The target is the head-tail connector protein from Limosilactobacillus.

Target sequence: MADEQQISTEDMLDYLNLDETPENKAVVDVTLKASQSWLQSAINENLSASVLNADDDYITAVKALASAMFYDRTLANGVPLGVKMLITILQGRYDKWPNNQNIKDSDTKPTNSKM

Starting nanobody, numbered sequentially along its chain: QVQLVESGGGLVQAGGSLRLSCAASGRTSFLAAMGWFRQAQGKEREFVATIVTLNDRTYYTNSVKGRFTISRDDATNTVYLQMNSLKPEDTAIYYCAAPDYSSSPDTRSPSSYQYWGQGTQVTVSS

The predicted pose of the binder on its target:
């Protein structure tokens, strides 16, 4: 399910106060995708992107991590403390999520046989 | 740019334990995860375990859950694999691997990992 709250490359360029040049778009696109994907892995790799994109704390963490990666590509100064705090909150919120999504393919009872 | 060096492999009896270490050096602050893969004779490399560096979230292949534990020491850039209740089918070369933040987030796929160690042999006798 697509979430209209998903951050676009253009939104991130505005957030960073950068001109919409092809070079800036390319760098921001890569860092934004990387930030979204690795935050998902840190929180719970089994979550759908639509669930996370509806969470304002996740969106905030994505913006903060992407900003850090844009200005400090190697993260030589580490992951910002604010990002680490948000990941802790998000991990706690979604730690049990796959248990609540065990019916994602069907809304019927699981019928795994003992064979 | 990043060097990974495994240690701790060896010969151990079934039911025994072994602890692997992987020291990372170089440009390590941008590594997105650190993980272990293994390759048995005549087989392809398979995922064993990974730890995501943002928050130390861990993922394991099903056959090692409850027996293996991955952990990380951020101060030394070292990842460990504690292997308990070892079985002959755990016999393999174990590789430390790491992706950077530019890679695919599929932590279970070897193609997501750019940096690889040389491997350390683990042999479990019956």
């Amino acid at each position: 399910m697509a979430d209209e709250q998903q951050i676009s490359t253009e939104d991130m360029l505005d957030y960073l106060n950068l001109d919409e040049t092809p070079e800036n778009k390319a760098v921001v696109d890569v860092t934004l995708k990387a930030s979204q994907s690795w935050l998902q892995s840190a929180i719970n790799e089994n979550l759908s992107a639509s669930v996370l994109n509806a969470d304002d704390d996740y969106i905030t963490a994505v913006k903060a991590l992407a900003s850090a990666m844009f200005y400090d590509r190697t993260l030589a100064n580490g992951v910002p403390l604010g990002v680490k705090m948000l990941i802790t909150i998000l991990q706690g919120r979604y730690d049990k999520w796959p248990n609540n999504q065990n019916i994602k393919d069907s809304d019927t009872k699981p019928t795994n046989s003992k064979m | 740019q990043v060097q990974l060096v495994e240690s701790g492999g060896g010969l151990v009896q079934a039911g025994g334990s072994l602890r692997l270490s992987c020291a990372a050096s170089g440009r390590t602050s941008f590594l997105a995860a650190m993980g272990w893969f293994r390759q048995a004779q005549g087989k392809e490399r398979e995922f064993v375990a990974t730890i995501v560096t943002l928050n130390d979230r861990t993922y394991y292949t099903n056959s090692v859950k409850g027996r293996f534990t991955i952990s990380r020491d951020d101060a030394t850039n070292t990842v460990y694999l504690q292997m308990n209740s070892l079985k002959p089918e755990d016999t393999a070369i174990y590789y430390c691997a790491a992706p950077d933040y530019s890679s695919s987030p599929d932590t279970r796929s070897p193609s997501s990992y750019q940096y690889w160690g040389q491997g350390t042999q683990v042999t479990v006798s019956s």

All structures and binding effects here are computed estimates, untested by experiment.

## Round 1

Binder Asn55 hydrogen-bonds to target Gln91 and the Ala42 backbone and touches Ile87, while binder Tyr101 lies against target Trp38, Met69 and Leu75. Which direction does predicted binding move with asparagine 55 to serine and tyrosine 101 to phenylalanine?

Result: Upward, and this becomes the current lead. Ser55 keeps only the Ala42 contacts, while Phe101 retains its packing and adds a backbone hydrogen bond to Trp38. A less polar ring may suit this hydrophobic patch, but either substitution could be responsible.

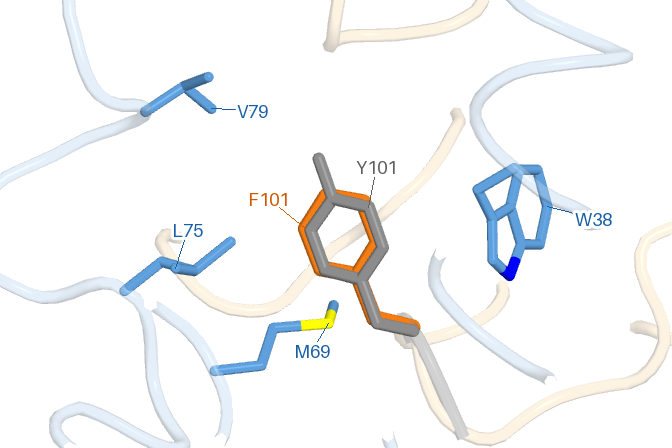
Tyrosine 101 to phenylalanine, with the old side chain gray, the new one orange, and target Trp38, Met69 and Leu75 blue. Each close-up shows one of several predicted models, with close polar atoms joined by dashes; the description keeps to bonds found in a majority of the models.

## Round 2

Binder Ser29 hydrogen-bonds to the backbone of target Thr74, and binder Asp100 grazes target Trp38. Do serine 29 to threonine and aspartate 100 to asparagine affect predicted binding?

Result: They don't appear to, so the current lead stays. Thr29 loses the hydrogen bond and Asn100 remains peripheral, suggesting that neither that bond nor the charge is essential.

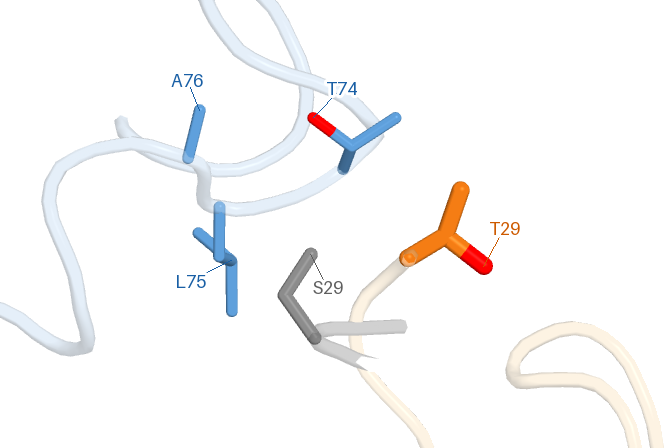
Serine 29 to threonine, beside target Thr74, Leu75 and Ala76.

## Round 3

Binder Ser55 bonds to the backbone of target Ala42, and binder Phe101 covers the hydrophobic patch. Which label fits serine 55 to tryptophan with phenylalanine 101 to tyrosine: beneficial, detrimental or neutral?

Result: Strongly detrimental in the prediction, with no reliable placement of the binder. The starting design accommodates Tyr101, so crowding by the bulky tryptophan is the likelier cause.

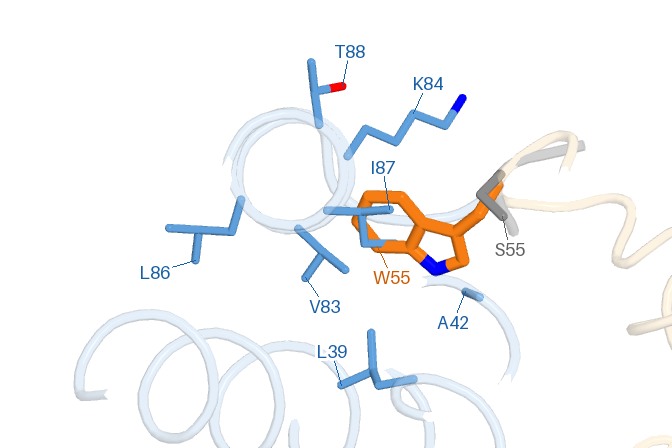
Serine 55 to tryptophan, overlaid on the earlier pose near target Ala42, Val83 and Ile87.

## Round 4

Binder Tyr59 hydrogen-bonds to the backbones of target Ser41 and Glu45, while binder Phe101 meets target Trp38, Met69 and Leu75. Which way does predicted binding move with tyrosine 59 to asparagine and phenylalanine 101 to aspartate?

Result: Sharply downward, and no dependable complex emerges. Replacing two aromatic rings with short polar groups probably removes too much packing.

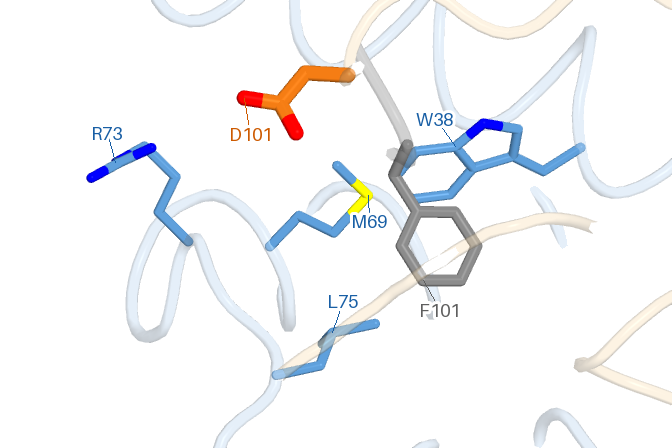
Phenylalanine 101 to aspartate, with target Trp38, Met69, Arg73 and Leu75.

## Round 5

Binder Phe101 rests on the patch around target Trp38, and binder Arg108 forms a salt bridge with target Glu45. Do phenylalanine 101 to aspartate and arginine 108 to lysine affect binding?

Result: They seem to: predicted binding weakens. Lys108 preserves the salt bridge, but Asp101 hardly reaches Trp38, and binder Ala33 and Pro99 also lose that ring. The likely problem is a carboxylate facing a nonpolar surface.

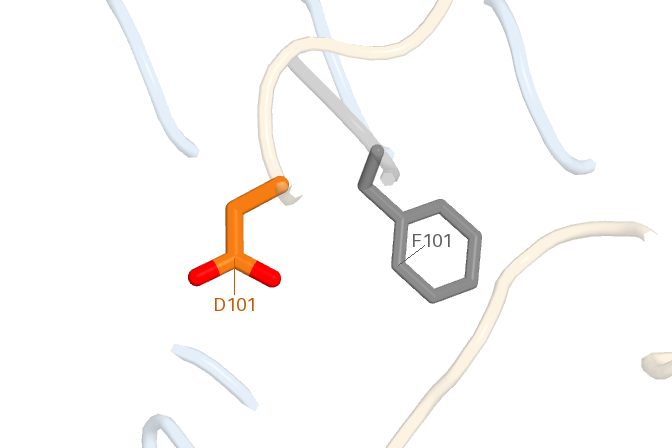
Phenylalanine 101 to aspartate, with the old binder overlaid on the new pose.

## Round 6

Binder Arg57 makes a salt bridge with target Asp95 and a hydrogen bond to the Ile43 backbone. The backbone of binder Ser103 bonds to target Trp38. Is arginine 57 to histidine with serine 103 to methionine beneficial, detrimental or neutral?

Result: Predicted to be highly detrimental, leaving the binder's position uncertain. Histidine is shorter and mostly uncharged, so it probably cannot replace arginine's links, though methionine may contribute too.

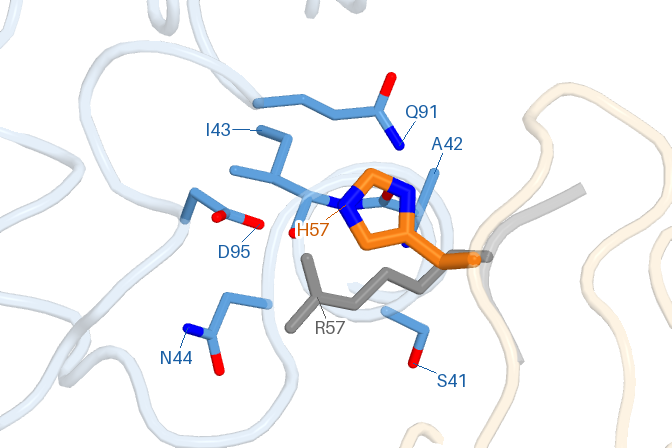
Arginine 57 to histidine, overlaid on the earlier pose near target Ile43, Asn44 and Asp95.

## Round 7

Binder Phe30 touches target Thr74, and binder Val52 sits against target Ser41 and Ala42. Where does predicted binding go with phenylalanine 30 to glutamate and valine 52 to isoleucine?

Result: Upward, and both substitutions join the current lead. Glu30 hydrogen-bonds to Thr74 and reaches target Ala76, while Ile52 keeps valine's partners. The added polar contact, a snugger fit at 52, or both could explain the gain.

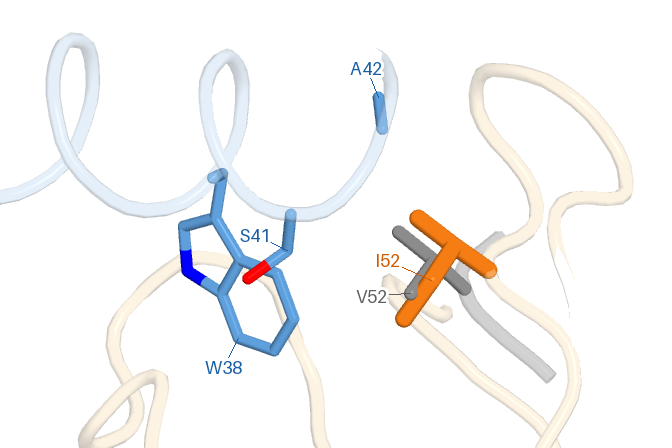
Valine 52 to isoleucine, beside target Trp38, Ser41 and Ala42.

## Round 8

Binder Pro99 leans on target Trp38, whereas binder Asp106 has no lasting contact with the target. Do proline 99 to isoleucine and aspartate 106 to threonine affect binding?

Result: They seem to: modeled binding improves, and both are carried forward. Ile99 still meets Trp38, and Thr106 remains unengaged. Binder Ala33 regains contact with Trp38, while binder Phe101 picks up target Met69 and switches its backbone bond from Trp38 to target Arg73. The pair may help this loop, CDR3, settle against the target.

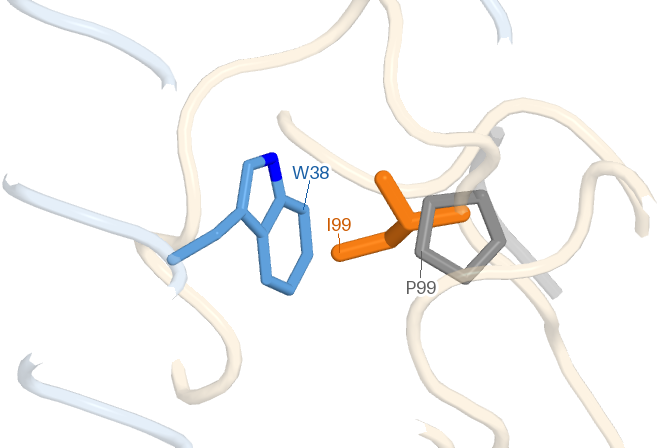
Proline 99 to isoleucine, beside target Trp38.

## Round 9

Binder Ile52 lies against target Ser41 and Ala42. Which label fits isoleucine 52 to phenylalanine: beneficial, detrimental or neutral?

Result: Detrimental, by a large predicted margin. Phe52 additionally reaches target Trp38, but binder Ala33 loses that ring and binder Arg57 loses target Asn44. A site that accepts valine and isoleucine is probably too tight for an aromatic ring.

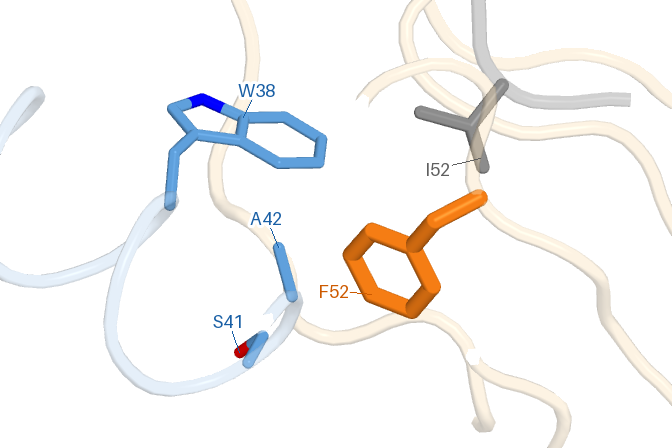
Isoleucine 52 to phenylalanine, with target Trp38, Ser41 and Ala42.

## Round 10

Binder Phe101 now packs against target Trp38, Met69, Thr74 and Leu75. Which direction does predicted binding move with phenylalanine 101 to isoleucine?

Result: Downward. Ile101 keeps most of these partners but misses Thr74, and binder Glu30 loses its hydrogen bond there. Hydrophobicity alone appears insufficient, perhaps because a broad ring spans the patch better.

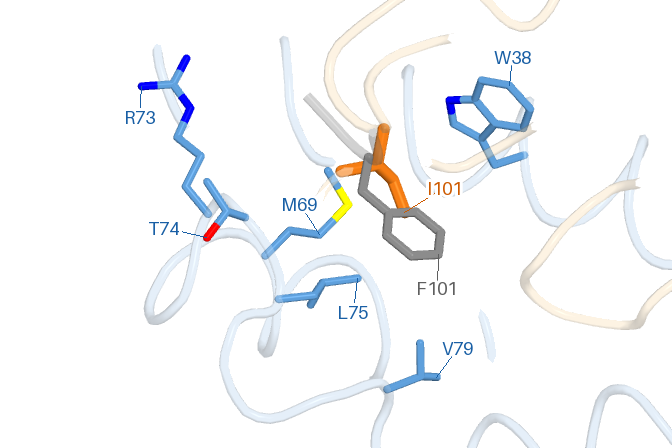
Phenylalanine 101 to isoleucine, among target Trp38, Met69, Thr74 and Leu75.

## Round 11

Binder Arg57 engages target Ala42, Ile43, Asn44 and Asp95, and the backbone of binder Ser102 bonds to target Arg73. Do arginine 57 to isoleucine and serine 102 to alanine affect binding?

Result: Apparently so: computed binding weakens. Ala102 keeps its bond and adds packing against Arg73, but Ile57 retains only Ala42. Losing arginine's salt bridge and hydrogen bond is the probable cost.

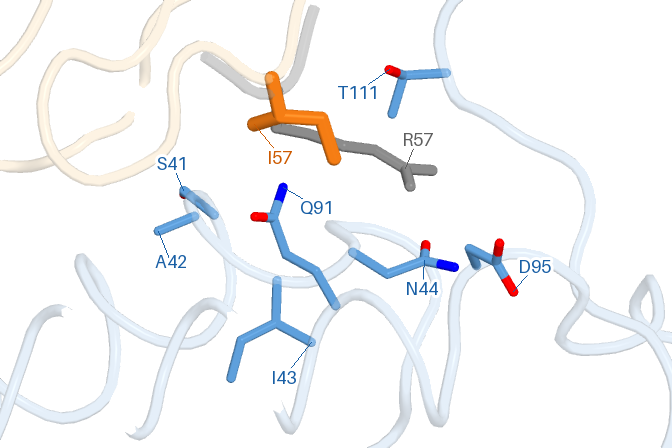
Arginine 57 to isoleucine, near target Ala42, Ile43, Asn44 and Asp95.

## Round 12

Binder Ala32 touches target Trp38, and binder Tyr59 bonds to the target backbone at Ser41 and Glu45. Is alanine 32 to isoleucine with tyrosine 59 to phenylalanine beneficial, detrimental or neutral?

Result: Severely detrimental as modeled, with no trustworthy bound arrangement. Phe59 lacks the hydroxyl needed for those bonds, and Ile32 may crowd Trp38. Either could account for the loss.

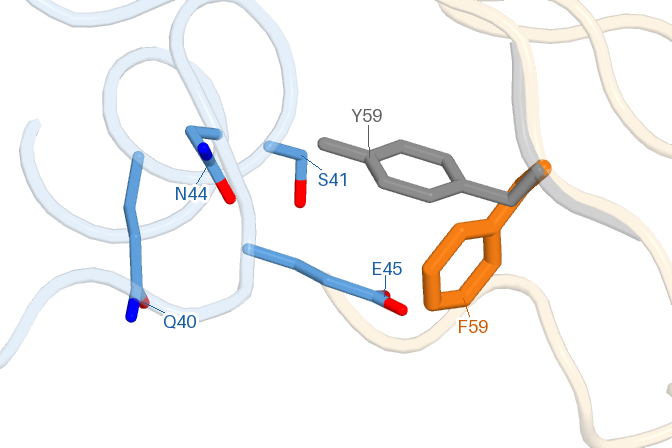
Tyrosine 59 to phenylalanine, overlaid on the earlier pose near target Ser41 and Glu45.

## Round 13

Binder Ser103 hydrogen-bonds through its backbone to target Trp38. Which way does predicted binding move with serine 103 to glycine?

Result: Upward, making this the current lead. Gly103 only brushes Trp38, so the contacts do not explain the gain. Glycine may allow a less strained loop conformation.

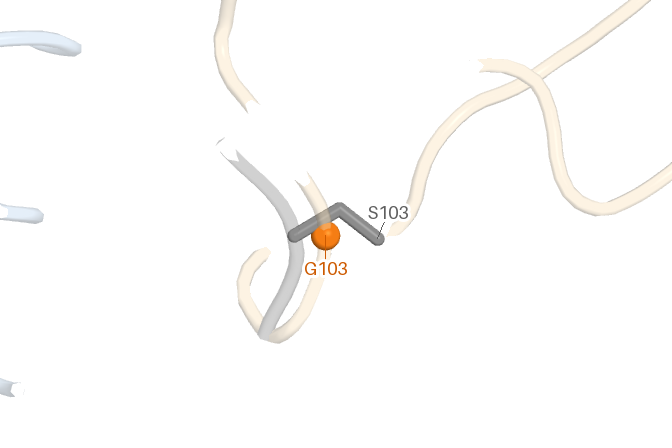
Serine 103 to glycine in the binder.

## Round 14

Binder Gly103 skims target Trp38, and binder Arg108 pairs with target Glu45. Do glycine 103 to glutamate and arginine 108 to tyrosine affect binding?

Result: They seem to: predicted binding weakens greatly, and the binder shifts. Glu103 makes a backbone bond to Trp38, while Tyr108 touches target Pro110 and leaves Glu45. The missing salt bridge, reduced loop flexibility, or both may be responsible.

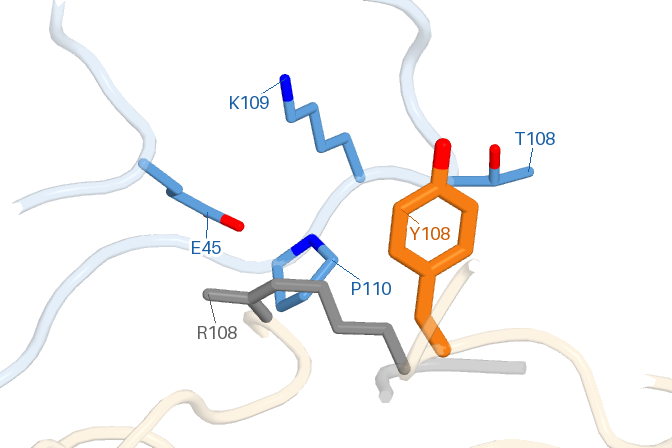
Arginine 108 to tyrosine, near target Glu45 and Pro110.

## Round 15

Binder Tyr59 both packs against and hydrogen-bonds to target Ser41 and Glu45, while binder Ser104 scarcely meets target Trp38. Which label fits tyrosine 59 to aspartate with serine 104 to arginine: beneficial, detrimental or neutral?

Result: Detrimental, with a large predicted loss. Arg104 stays marginal, but Asp59 puts a negative charge near Glu45, and binder Arg57 loses its bonds to target Ile43 and Asp95. Repulsion and the missing ring plausibly disrupt this region.

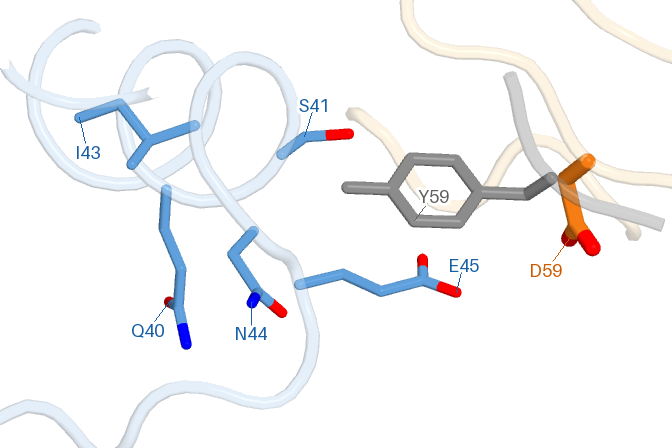
Tyrosine 59 to aspartate, beside target Ser41, Asn44 and Glu45.

## Round 16

Binder Phe101 covers target Trp38, Met69, Thr74 and Leu75, with a backbone bond to Arg73. Where does predicted binding go with phenylalanine 101 to glycine?

Result: Steeply downward. Gly101 makes only glancing contact with target Ala34 and Met69, and binder Glu30 loses its bond to Thr74. This single substitution suggests that the ring is a major anchor.

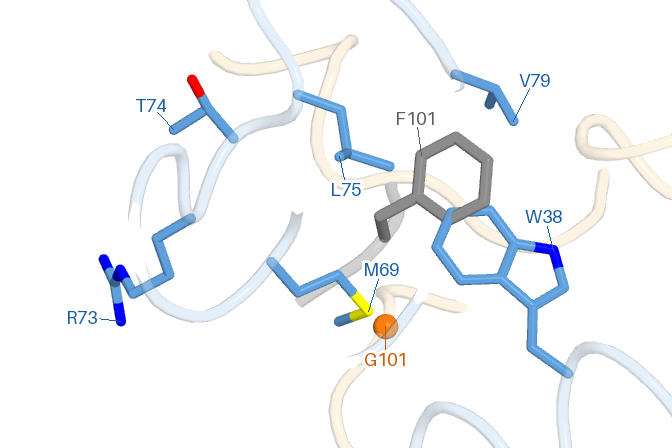
Phenylalanine 101 to glycine, with target Trp38, Met69, Thr74 and Leu75.

## What the predictions favor

The best design comes from round 13 and is predicted to bind far better than the start. Its new residues are Glu30, Ile52, Ser55, Ile99, Phe101, Gly103 and Thr106.

Final sequence: QVQLVESGGGLVQAGGSLRLSCAASGRTSELAAMGWFRQAQGKEREFVATIITLSDRTYYTNSVKGRFTISRDDATNTVYLQMNSLKPEDTAIYYCAAIDFSGSPTTRSPSSYQYWGQGTQVTVSS

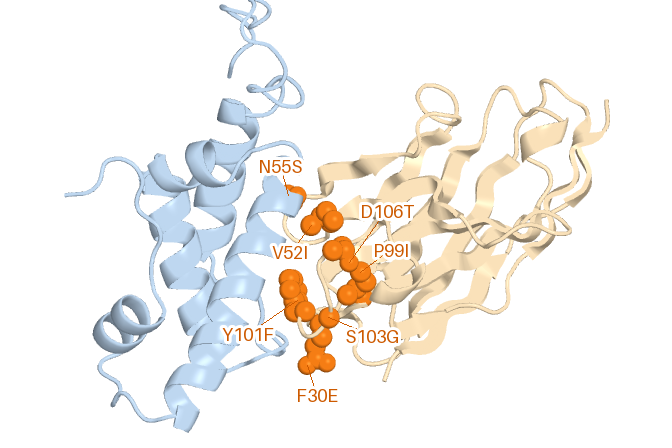
The final complex, with the target pale blue, the binder pale orange, and side chains that differ from the start as orange spheres.

The predictions favor a binder that surrounds target Trp38, here with Ala32, Ala33, Leu54, Ile99, Phe101, Pro105 and Thr107. The clearest preference is for an aromatic ring at binder position 101, spanning to target Met69 and Leu75. A medium aliphatic side chain suits binder position 52, and glycine suits 103. Binder Glu30, Ser55, Ile99 and Thr106 belong to favorable pairs, so their individual value is unresolved.

Around that core, the models favor binder Arg57 reaching target Asp95, binder Tyr59 bonding to the target backbone at Ser41 and Glu45, and a positive charge at binder position 108 facing Glu45. These preferences are also inferred from paired substitutions.

In the binder, the predictions argue most directly against removing the ring at 101 or introducing one at 52. More tentatively, they discourage bulk at 32 and 55, negative charge at 59 and 101, and giving up either salt bridge.